Client: The target is a DUF4259 domain-containing protein from Actinomycetes, possibly a single domain of it.

Target sequence: MGTWGPGNFDDDTVADGLSAITDDLIAKIAEVFADEDDDTELQPDEWGGSMAPAWLEILTDIASAGRVGATFPSRSTLEEWRDRYVRVWDEYIDELEPDDDYRIERRQVIVSTFDRAVSLARERES

Starting binder: MTPEERRRDRNEKLGRYEARKLLRRAGLNKEEKDAAVEVLALHFPLLDSATTLAQVEAIMERLTQRYIAAARQ

Computed backbone of the complex, before any changes:
């Protein structure tokens, strides 16, 4: 059982490689959330706060293709990350003096990013 | 913002992030951690050259341990 089709992802070696890529993305995102007692890394103008939604979108795009090997966080983990990220974002975004349109649109993108990931996790668990 | 200014801004944000990661379990309160992060970030403002991430993490960890020991006196 090593190869099951002609596609680039129809192989055990490639499936393992894909797992390593998605595990790395999961670890990068998880590190932003690792300090449950200090939200500073999540703030909108910090490295972690900027990167976490982008990394999650990349991970979700990879996993949504349905290829063997892609790993993904649990639904409950993603809901906890979403709730915390949005809470911190709402608390700190106005310190950056954003335009009203940006504030509204960016929030919609953030929520949509996490909700899309939650939906995929739900599908994978059912 | 100029290319140099963008690179400096990125390096400062990344430096604070890596420092907080290294300090996560050091037993510091928030004020102590924020101060230590400011110091550590100043030591590595331009980490985009030939230095590997593993080398940066090792150096930051060593400096962090020295700072923590001094701060607890």
């Amino acid at each position: 059982m090593g190869t099951w089709g002609p596609g680039n992802f129809d192989d055990d070696t490639v499936a393992d490689g894909l797992s390593a890529i998605t595990d790395d993305l999961i670890a990068k995102i998880a590190e932003v959330f690792a300090d449950e007692d200090d939200d500073t890394e999540l703030q909108p103008d910090e490295w972690g706060g900027s990167m976490a939604p982008a990394w999650l979108e990349i991970l979700t795009d990879i996993a949504s293709a349905g290829r063997v090997g892609a790993t993904f966080p649990s639904r409950s983990t993603l809901e906890e990350w979403r709730d915390r990220y949005v809470r911190v974002w709402d608390e700190y975004i106005d310190e950056l003096e954003p335009d009203d349109d940006y504030r509204i649109e960016r929030r919609q993108v953030i929520v949509s990013t996490f909700d899309r990931a939650v939906s995929l996790a739900r599908e994978r668990e059912s | 913002m100029t290319p140099e200014e963008r690179r400096r801004d990125r390096n400062e944000k990344l430096g604070r992030y890596e420092a907080r990661k290294l300090l996560r379990r050091a037993g510091l309160n928030k004020e102590e951690k924020d101060a230590a992060v400011e110091v550590l970030a100043l030591h590595f403002p331009l980490l985009d050259s030939a230095t590997t991430l593993a080398q940066v993490e090792a150096i930051m960890e060593r400096l962090t341990q020295r700072y923590i020991a001094a701060a607890r006196q």

Consultant: All structures and binding effects here are computed, not measured.

Client: Do L28F and E38A together make the binder better or worse?

Consultant: Far better, by prediction. Neither binder position, 28 in a loop or 38 in helix 2, steadily touches the target before or after. Elsewhere, binder R20 gains a hydrogen bond to target T40, and binder R25 a salt bridge to target E31. Binder K30 loses its salt bridge to target D38, but binder D34 no longer crowds that like charge. The benefit seems indirect and cannot be assigned to either edit. This design becomes the reference.

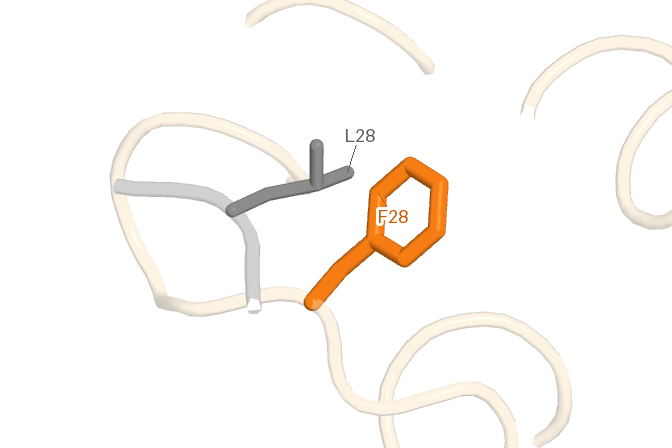
L28F, with no target residue near enough to draw; close-ups show old side chains gray, new ones orange and target residues blue. Each close-up shows one of several predicted models, with close polar atoms joined by dashes; a bond that most other predictions lack is treated as absent in the text.

Client: Would R20L be preferred over the reference?

Consultant: No, the reference is predicted to bind far better. In helix 1, binder R20 forms a salt bridge with target D38, hydrogen-bonds to T40 and lies against T40 and E41. Leucine offers neither charge nor a hydrogen-bonding group, and the variant cannot be placed reliably, suggesting that this arginine is an anchor.

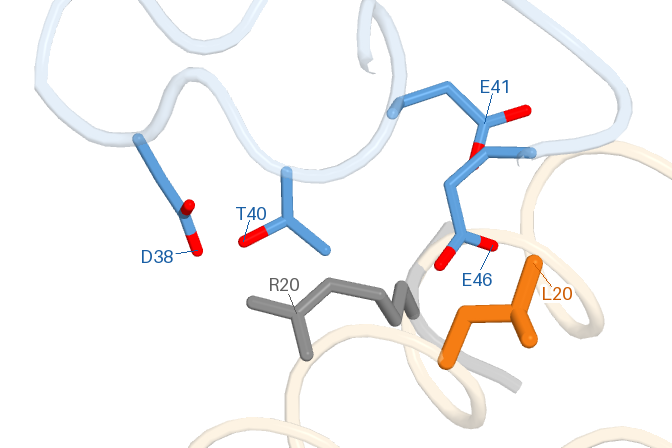
R20L beside target D38, T40, E41 and E46.

Client: What do Y17K and K33R do to binding?

Consultant: Nothing appreciable, in the model. In helix 1, binder Y17 rests against target V32, E41, W47 and G48; lysine keeps only E41 and W47. In helix 2, arginine preserves binder K33's salt bridges to target D35 and D38. Binder K30 picks up bonds to target D38 and T40 while R20 loses them, so gains and losses may cancel. The reference stays.

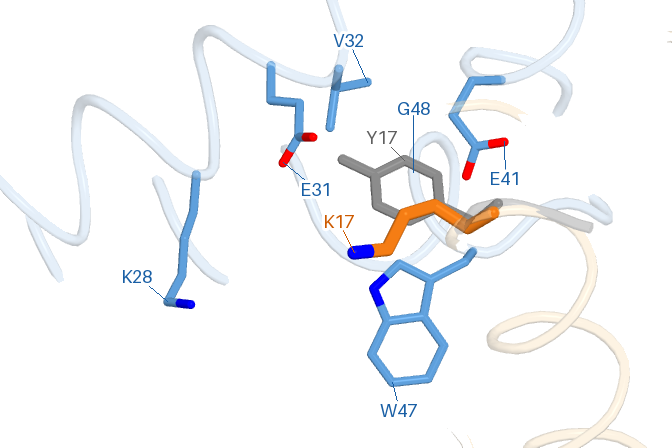
Y17K with target K28, E31, V32, E41, W47 and G48.

Client: Does K21V make a better or a worse binder?

Consultant: Neither; predicted binding stays comparable. Binder K21, in helix 1, leans on target E31 without a salt bridge, and valine does likewise. The charge appears dispensable here, but the edit is not kept.

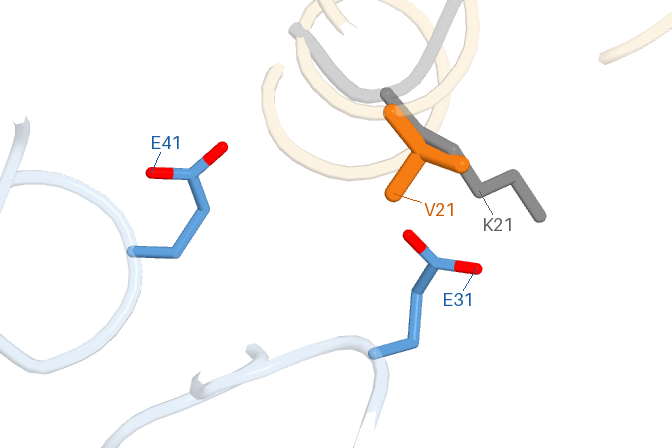
K21V near target E31 and E41.

Client: Would R25Y engage the target better than the reference?

Consultant: No, it is predicted to be far worse. Binder R25, in helix 1, pairs with target E31, and with tyrosine no dependable pose emerges. A neutral ring presumably cannot replace that charge attraction.

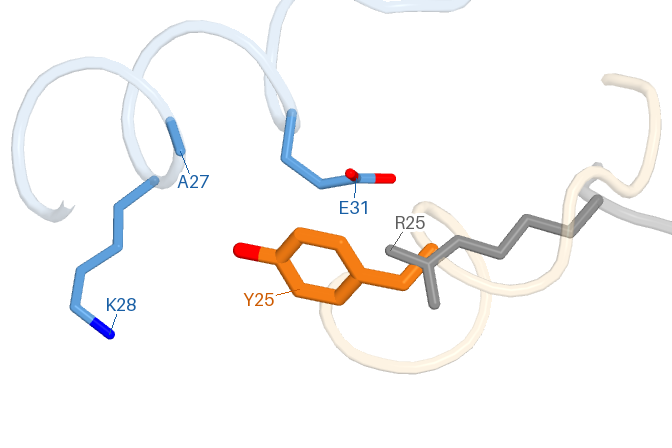
R25Y overlaid on the reference pose, with target A27, K28 and E31.

Client: What is the consequence of R20A with K30P?

Consultant: A steep predicted decline, with no trustworthy placement. Alanine removes the side chain that binder R20 extends to target D38, T40 and E41. Proline replaces binder K30, which rests on target D38, and might disturb helix 2. The result echoes R20L, so losing the arginine could be enough.

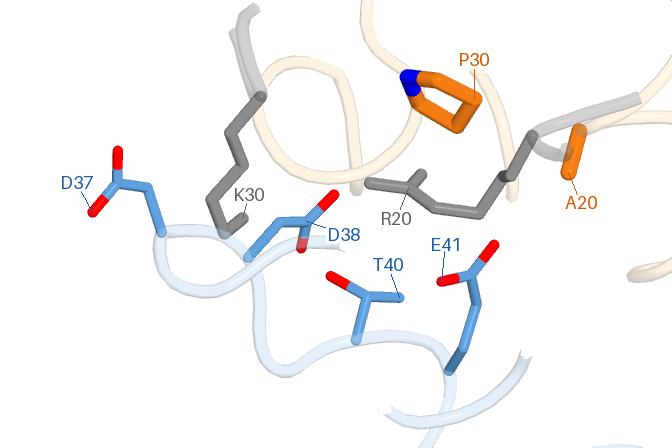
R20A and K30P overlaid on the reference pose, with target D37, D38, T40 and E41.

Client: Is the binder better or worse with L42G?

Consultant: About the same, by prediction. Binder position 42, in helix 2, has no lasting target contact as leucine or glycine, which probably explains it. Glycine can destabilize helices, and it is not carried forward.

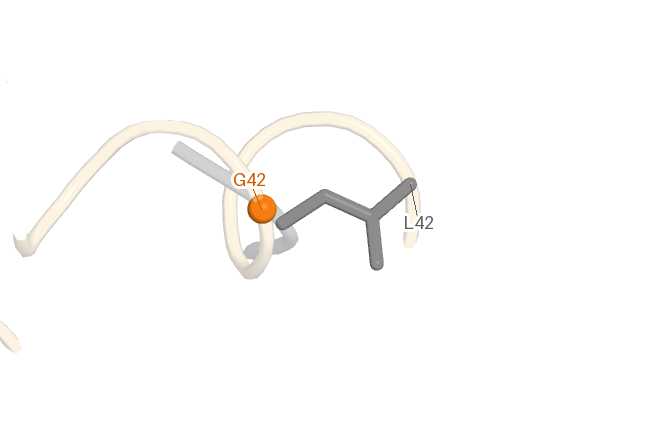
L42G, with no target residue close enough to show.

Client: Would K21N with K30L be preferred?

Consultant: No, the model strongly favors the reference and leaves this variant's position uncertain. Both binder lysines lay against target acids, K21 against E31 and K30 against D38. Removing both charges may weaken attraction to this acidic surface, though either edit could be responsible.

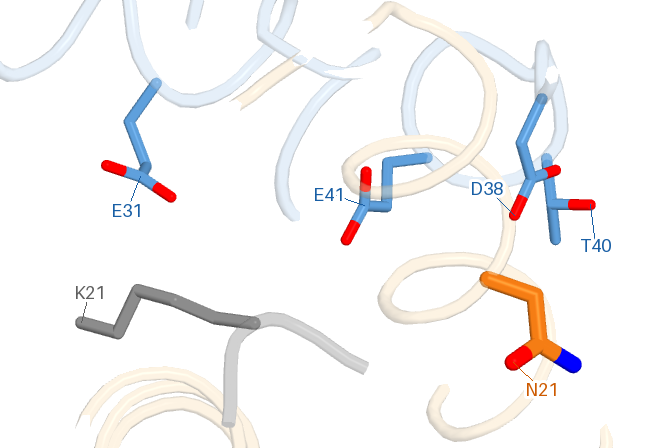
K21N overlaid on the reference pose, with target E31, D38, T40 and E41.

Client: How would you sum up R10W with R25Y?

Consultant: A large predicted decline, without a reliable pose. Binder R10, in helix 1, only grazes target W47, whereas binder R25 supplies a salt bridge to target E31. R25Y fares similarly alone, so tryptophan offers no evident rescue, and its own effect is unknown.

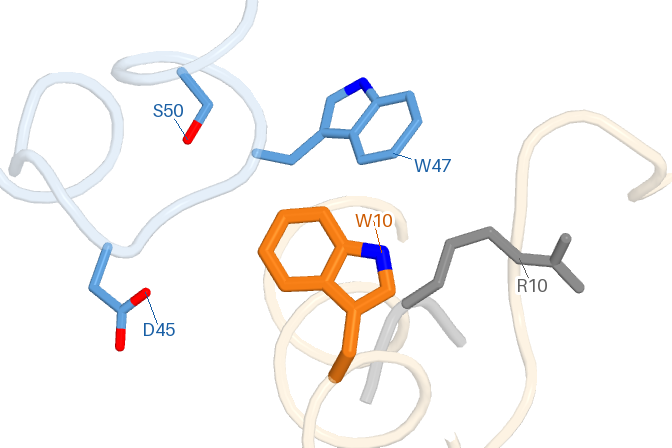
R10W overlaid on the reference pose, with target D45, W47 and S50.

Client: Does G15A help or hurt?

Consultant: Neither, in the prediction. Alanine generally suits a helix better than glycine, but binder position 15, in helix 1, makes no sustained target contact either way. The reference is unchanged.

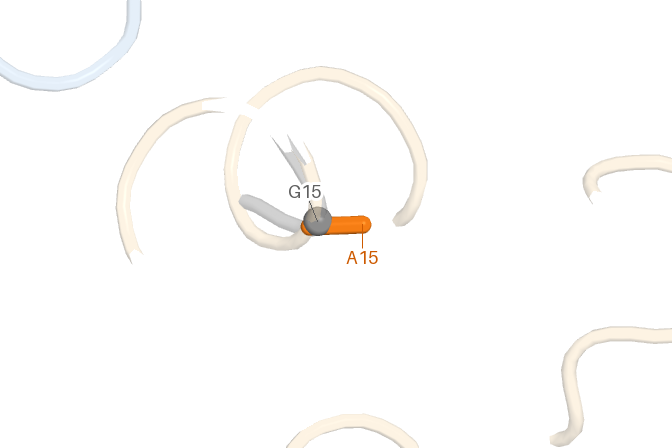
G15A, with no target residue within drawing range.

Client: Would R24Q with D34F be preferred over the reference?

Consultant: No, predicted binding is far worse. Binder R24, in helix 1, forms a salt bridge with target E31 and touches A34 and D35; glutamine retains only the D35 contact. In helix 2, binder D34 brushes target T40, while phenylalanine makes no steady contact. Binder R20 also trades its bonds to target D38 and T40 for a salt bridge to E46. Losing R24's charge is a plausible cause, but it is not isolated.

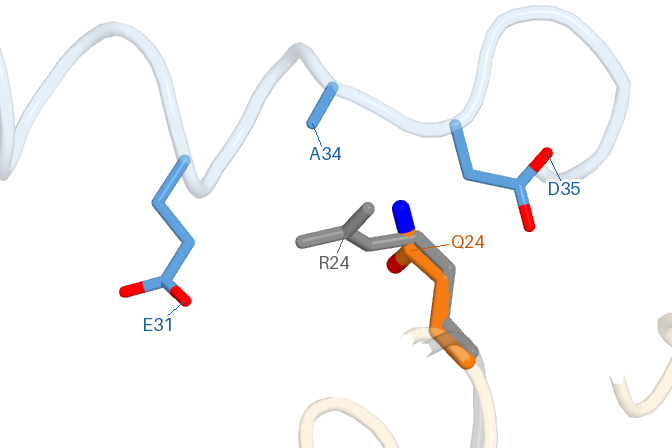
R24Q beside target E31, A34 and D35.

Client: Briefly, what follows from K30E with K33P?

Consultant: A sharp predicted decline, and the binder has no convincing placement. Glutamate at binder position 30 would face target D38 with a like charge. Proline removes binder K33's salt bridges to target D35 and D38 and may distort helix 2. Either could do harm.

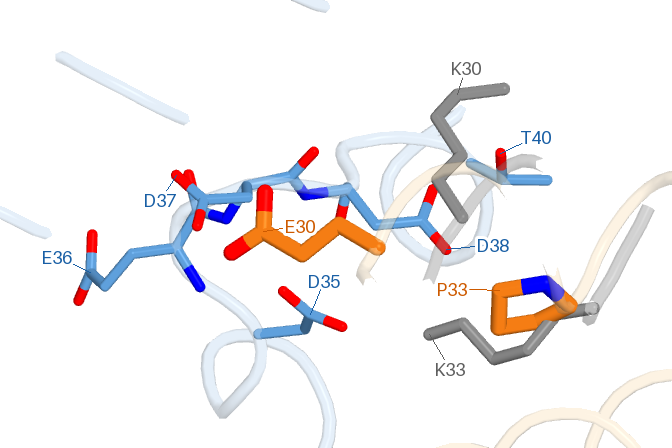
K30E and K33P overlaid on the reference pose, with target D35, E36, D37, D38 and T40.

Client: Do Y17I and K21R give a better or a worse binder?

Consultant: A far worse one, by prediction, with no settled pose. Isoleucine may fit poorly where binder Y17 meets target V32, E41, W47 and G48. Arginine keeps binder K21's charge beside target E31 but is bulkier. Without a pose, the cause remains open.

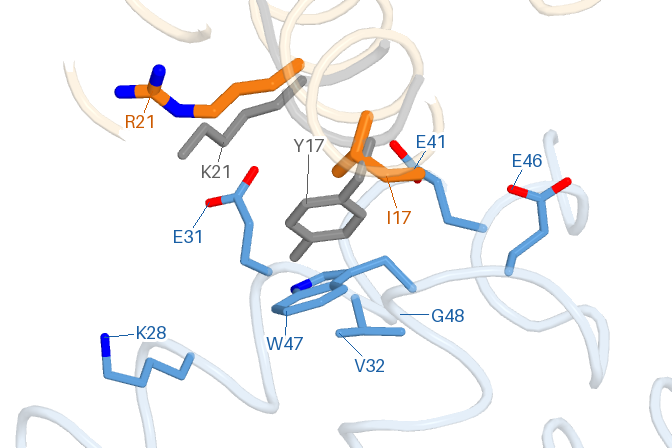
Y17I and K21R overlaid on the reference pose, with target K28, E31, V32, E41, E46, W47 and G48.

Client: Would R24K with K33R beat the reference?

Consultant: No, it is predicted to bind worse. Lysine at binder position 24 forms a salt bridge with target D35 but gives up E31 and A34. Binder R33 still pairs with target D35 and D38. Despite new contacts from binder K13, R16 and Y17, binder R20 loses its bonds to target D38 and T40. Both edits conserve charge, so side-chain shape and reach probably matter too.

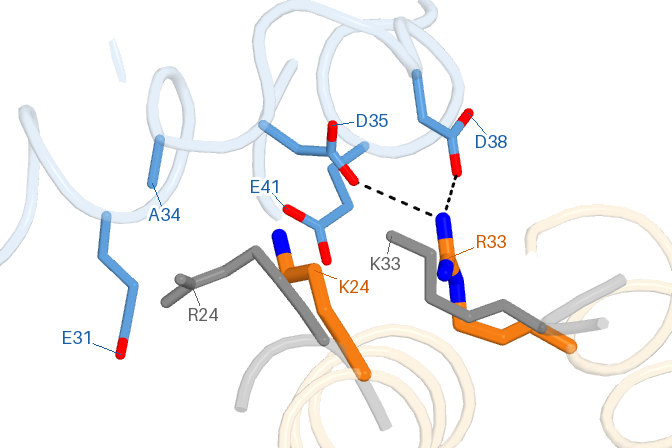
R24K and K33R with target E31, A34, D35, D38 and E41.

Client: What is the binding consequence of Y17L with K30H?

Consultant: A large decline, in the model. Leucine at binder position 17 keeps target E41 and W47 but loses V32 and G48. Histidine at binder position 30 still touches target D38 and adds a hydrogen bond, though it is usually uncharged. The whole binder shifts, making it hard to blame either edit.

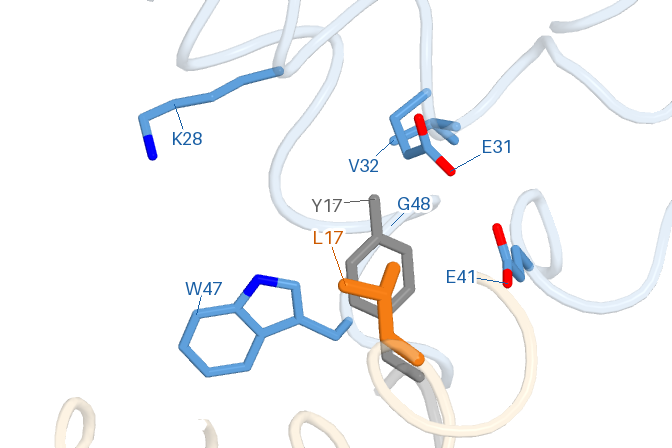
Y17L with target K28, E31, V32, E41, W47 and G48.

Client: Is K21M better or worse?

Consultant: Neither; it is expected to bind comparably. Methionine retains binder K21's contact with target E31 and also reaches E41. As with valine, a nonpolar side chain seems adequate, but the edit is not adopted.

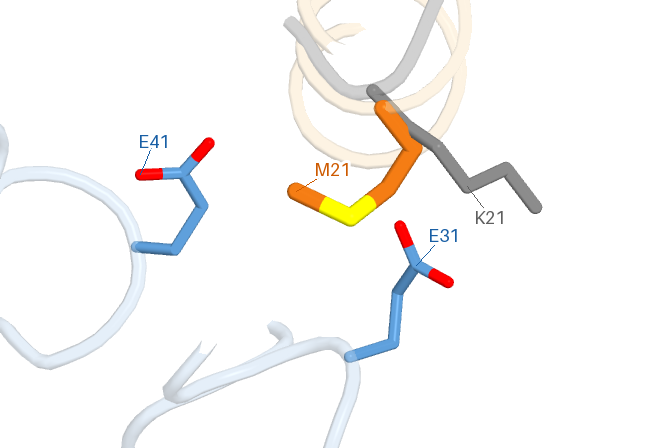
K21M near target E31 and E41.

Client: Would K33P alone be preferred?

Consultant: No, the reference is predicted to be far better. Binder K33's salt bridges to target D35 and D38 vanish, and proline holds no steady contact. Binder R20 turns from target D38 and T40 toward E46, while binder R24 gains E41 and leaves A34. Lost charge, a strained helix or both may unsettle the interface.

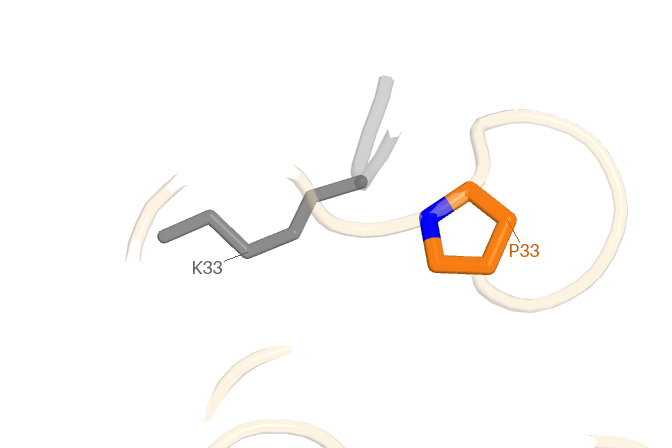
K33P, with the old binder overlaid on the new pose and no target residue near enough to draw.

Client: What does Y17N do?

Consultant: Improvement, and a large one by prediction. Asparagine at binder position 17 gives up target V32 and G48, stays against E41 and W47, and adds a hydrogen bond to E41. Binder L53, in helix 3, now meets target W47 too. A small polar side chain may satisfy the glutamate while letting helix 3 approach. This design becomes the reference.

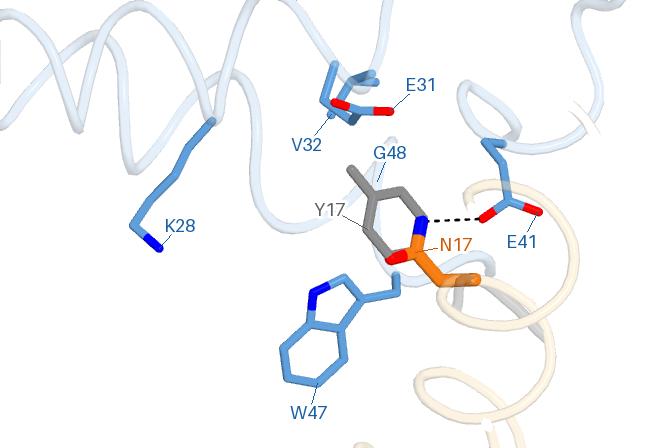
Y17N with target K28, E31, V32, E41, W47 and G48.

Client: Which design is best overall?

Consultant: The one carrying L28F, E38A and Y17N. It is predicted to bind far better than the start, with a confidently modelled interface.

Its sequence: MTPEERRRDRNEKLGRNEARKLLRRAGFNKEEKDAAVAVLALHFPLLDSATTLAQVEAIMERLTQRYIAAARQ

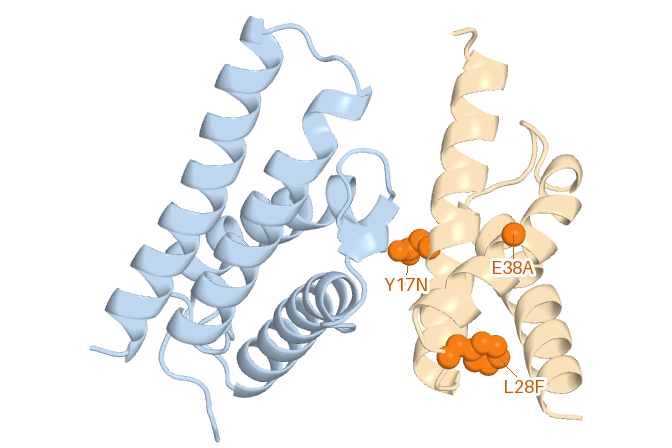
The whole final complex, with the target pale blue, the binder pale orange and side chains that differ from the start as orange spheres.

Client: What does this target want from a binder?

Consultant: The predictions favor positive side chains placed precisely against its acidic surface. Single edits point most clearly to binder R20 for target D38, T40 and E41, binder R25 for target E31, and binder K33 for target D35 and D38. Binder R24 and K30 also look worth keeping, though they change only in paired edits. Binder K13 and R16 add salt bridges to target D45 and E46.

At binder position 17, the model prefers asparagine, which hydrogen-bonds to target E41, while binder L14 and L53 supply nonpolar contact with target W47. Binder F28 and A38 are favored as a pair, apparently indirectly. Position 21 tolerates valine or methionine, and the edits at 15 and 42 matter little.

The predictions argue against neutral replacements for binder R20 or R25, proline at 33, and assuming that lysine can stand in for arginine. With less certainty, they also discourage an acid at binder position 30 and leucine or isoleucine at 17.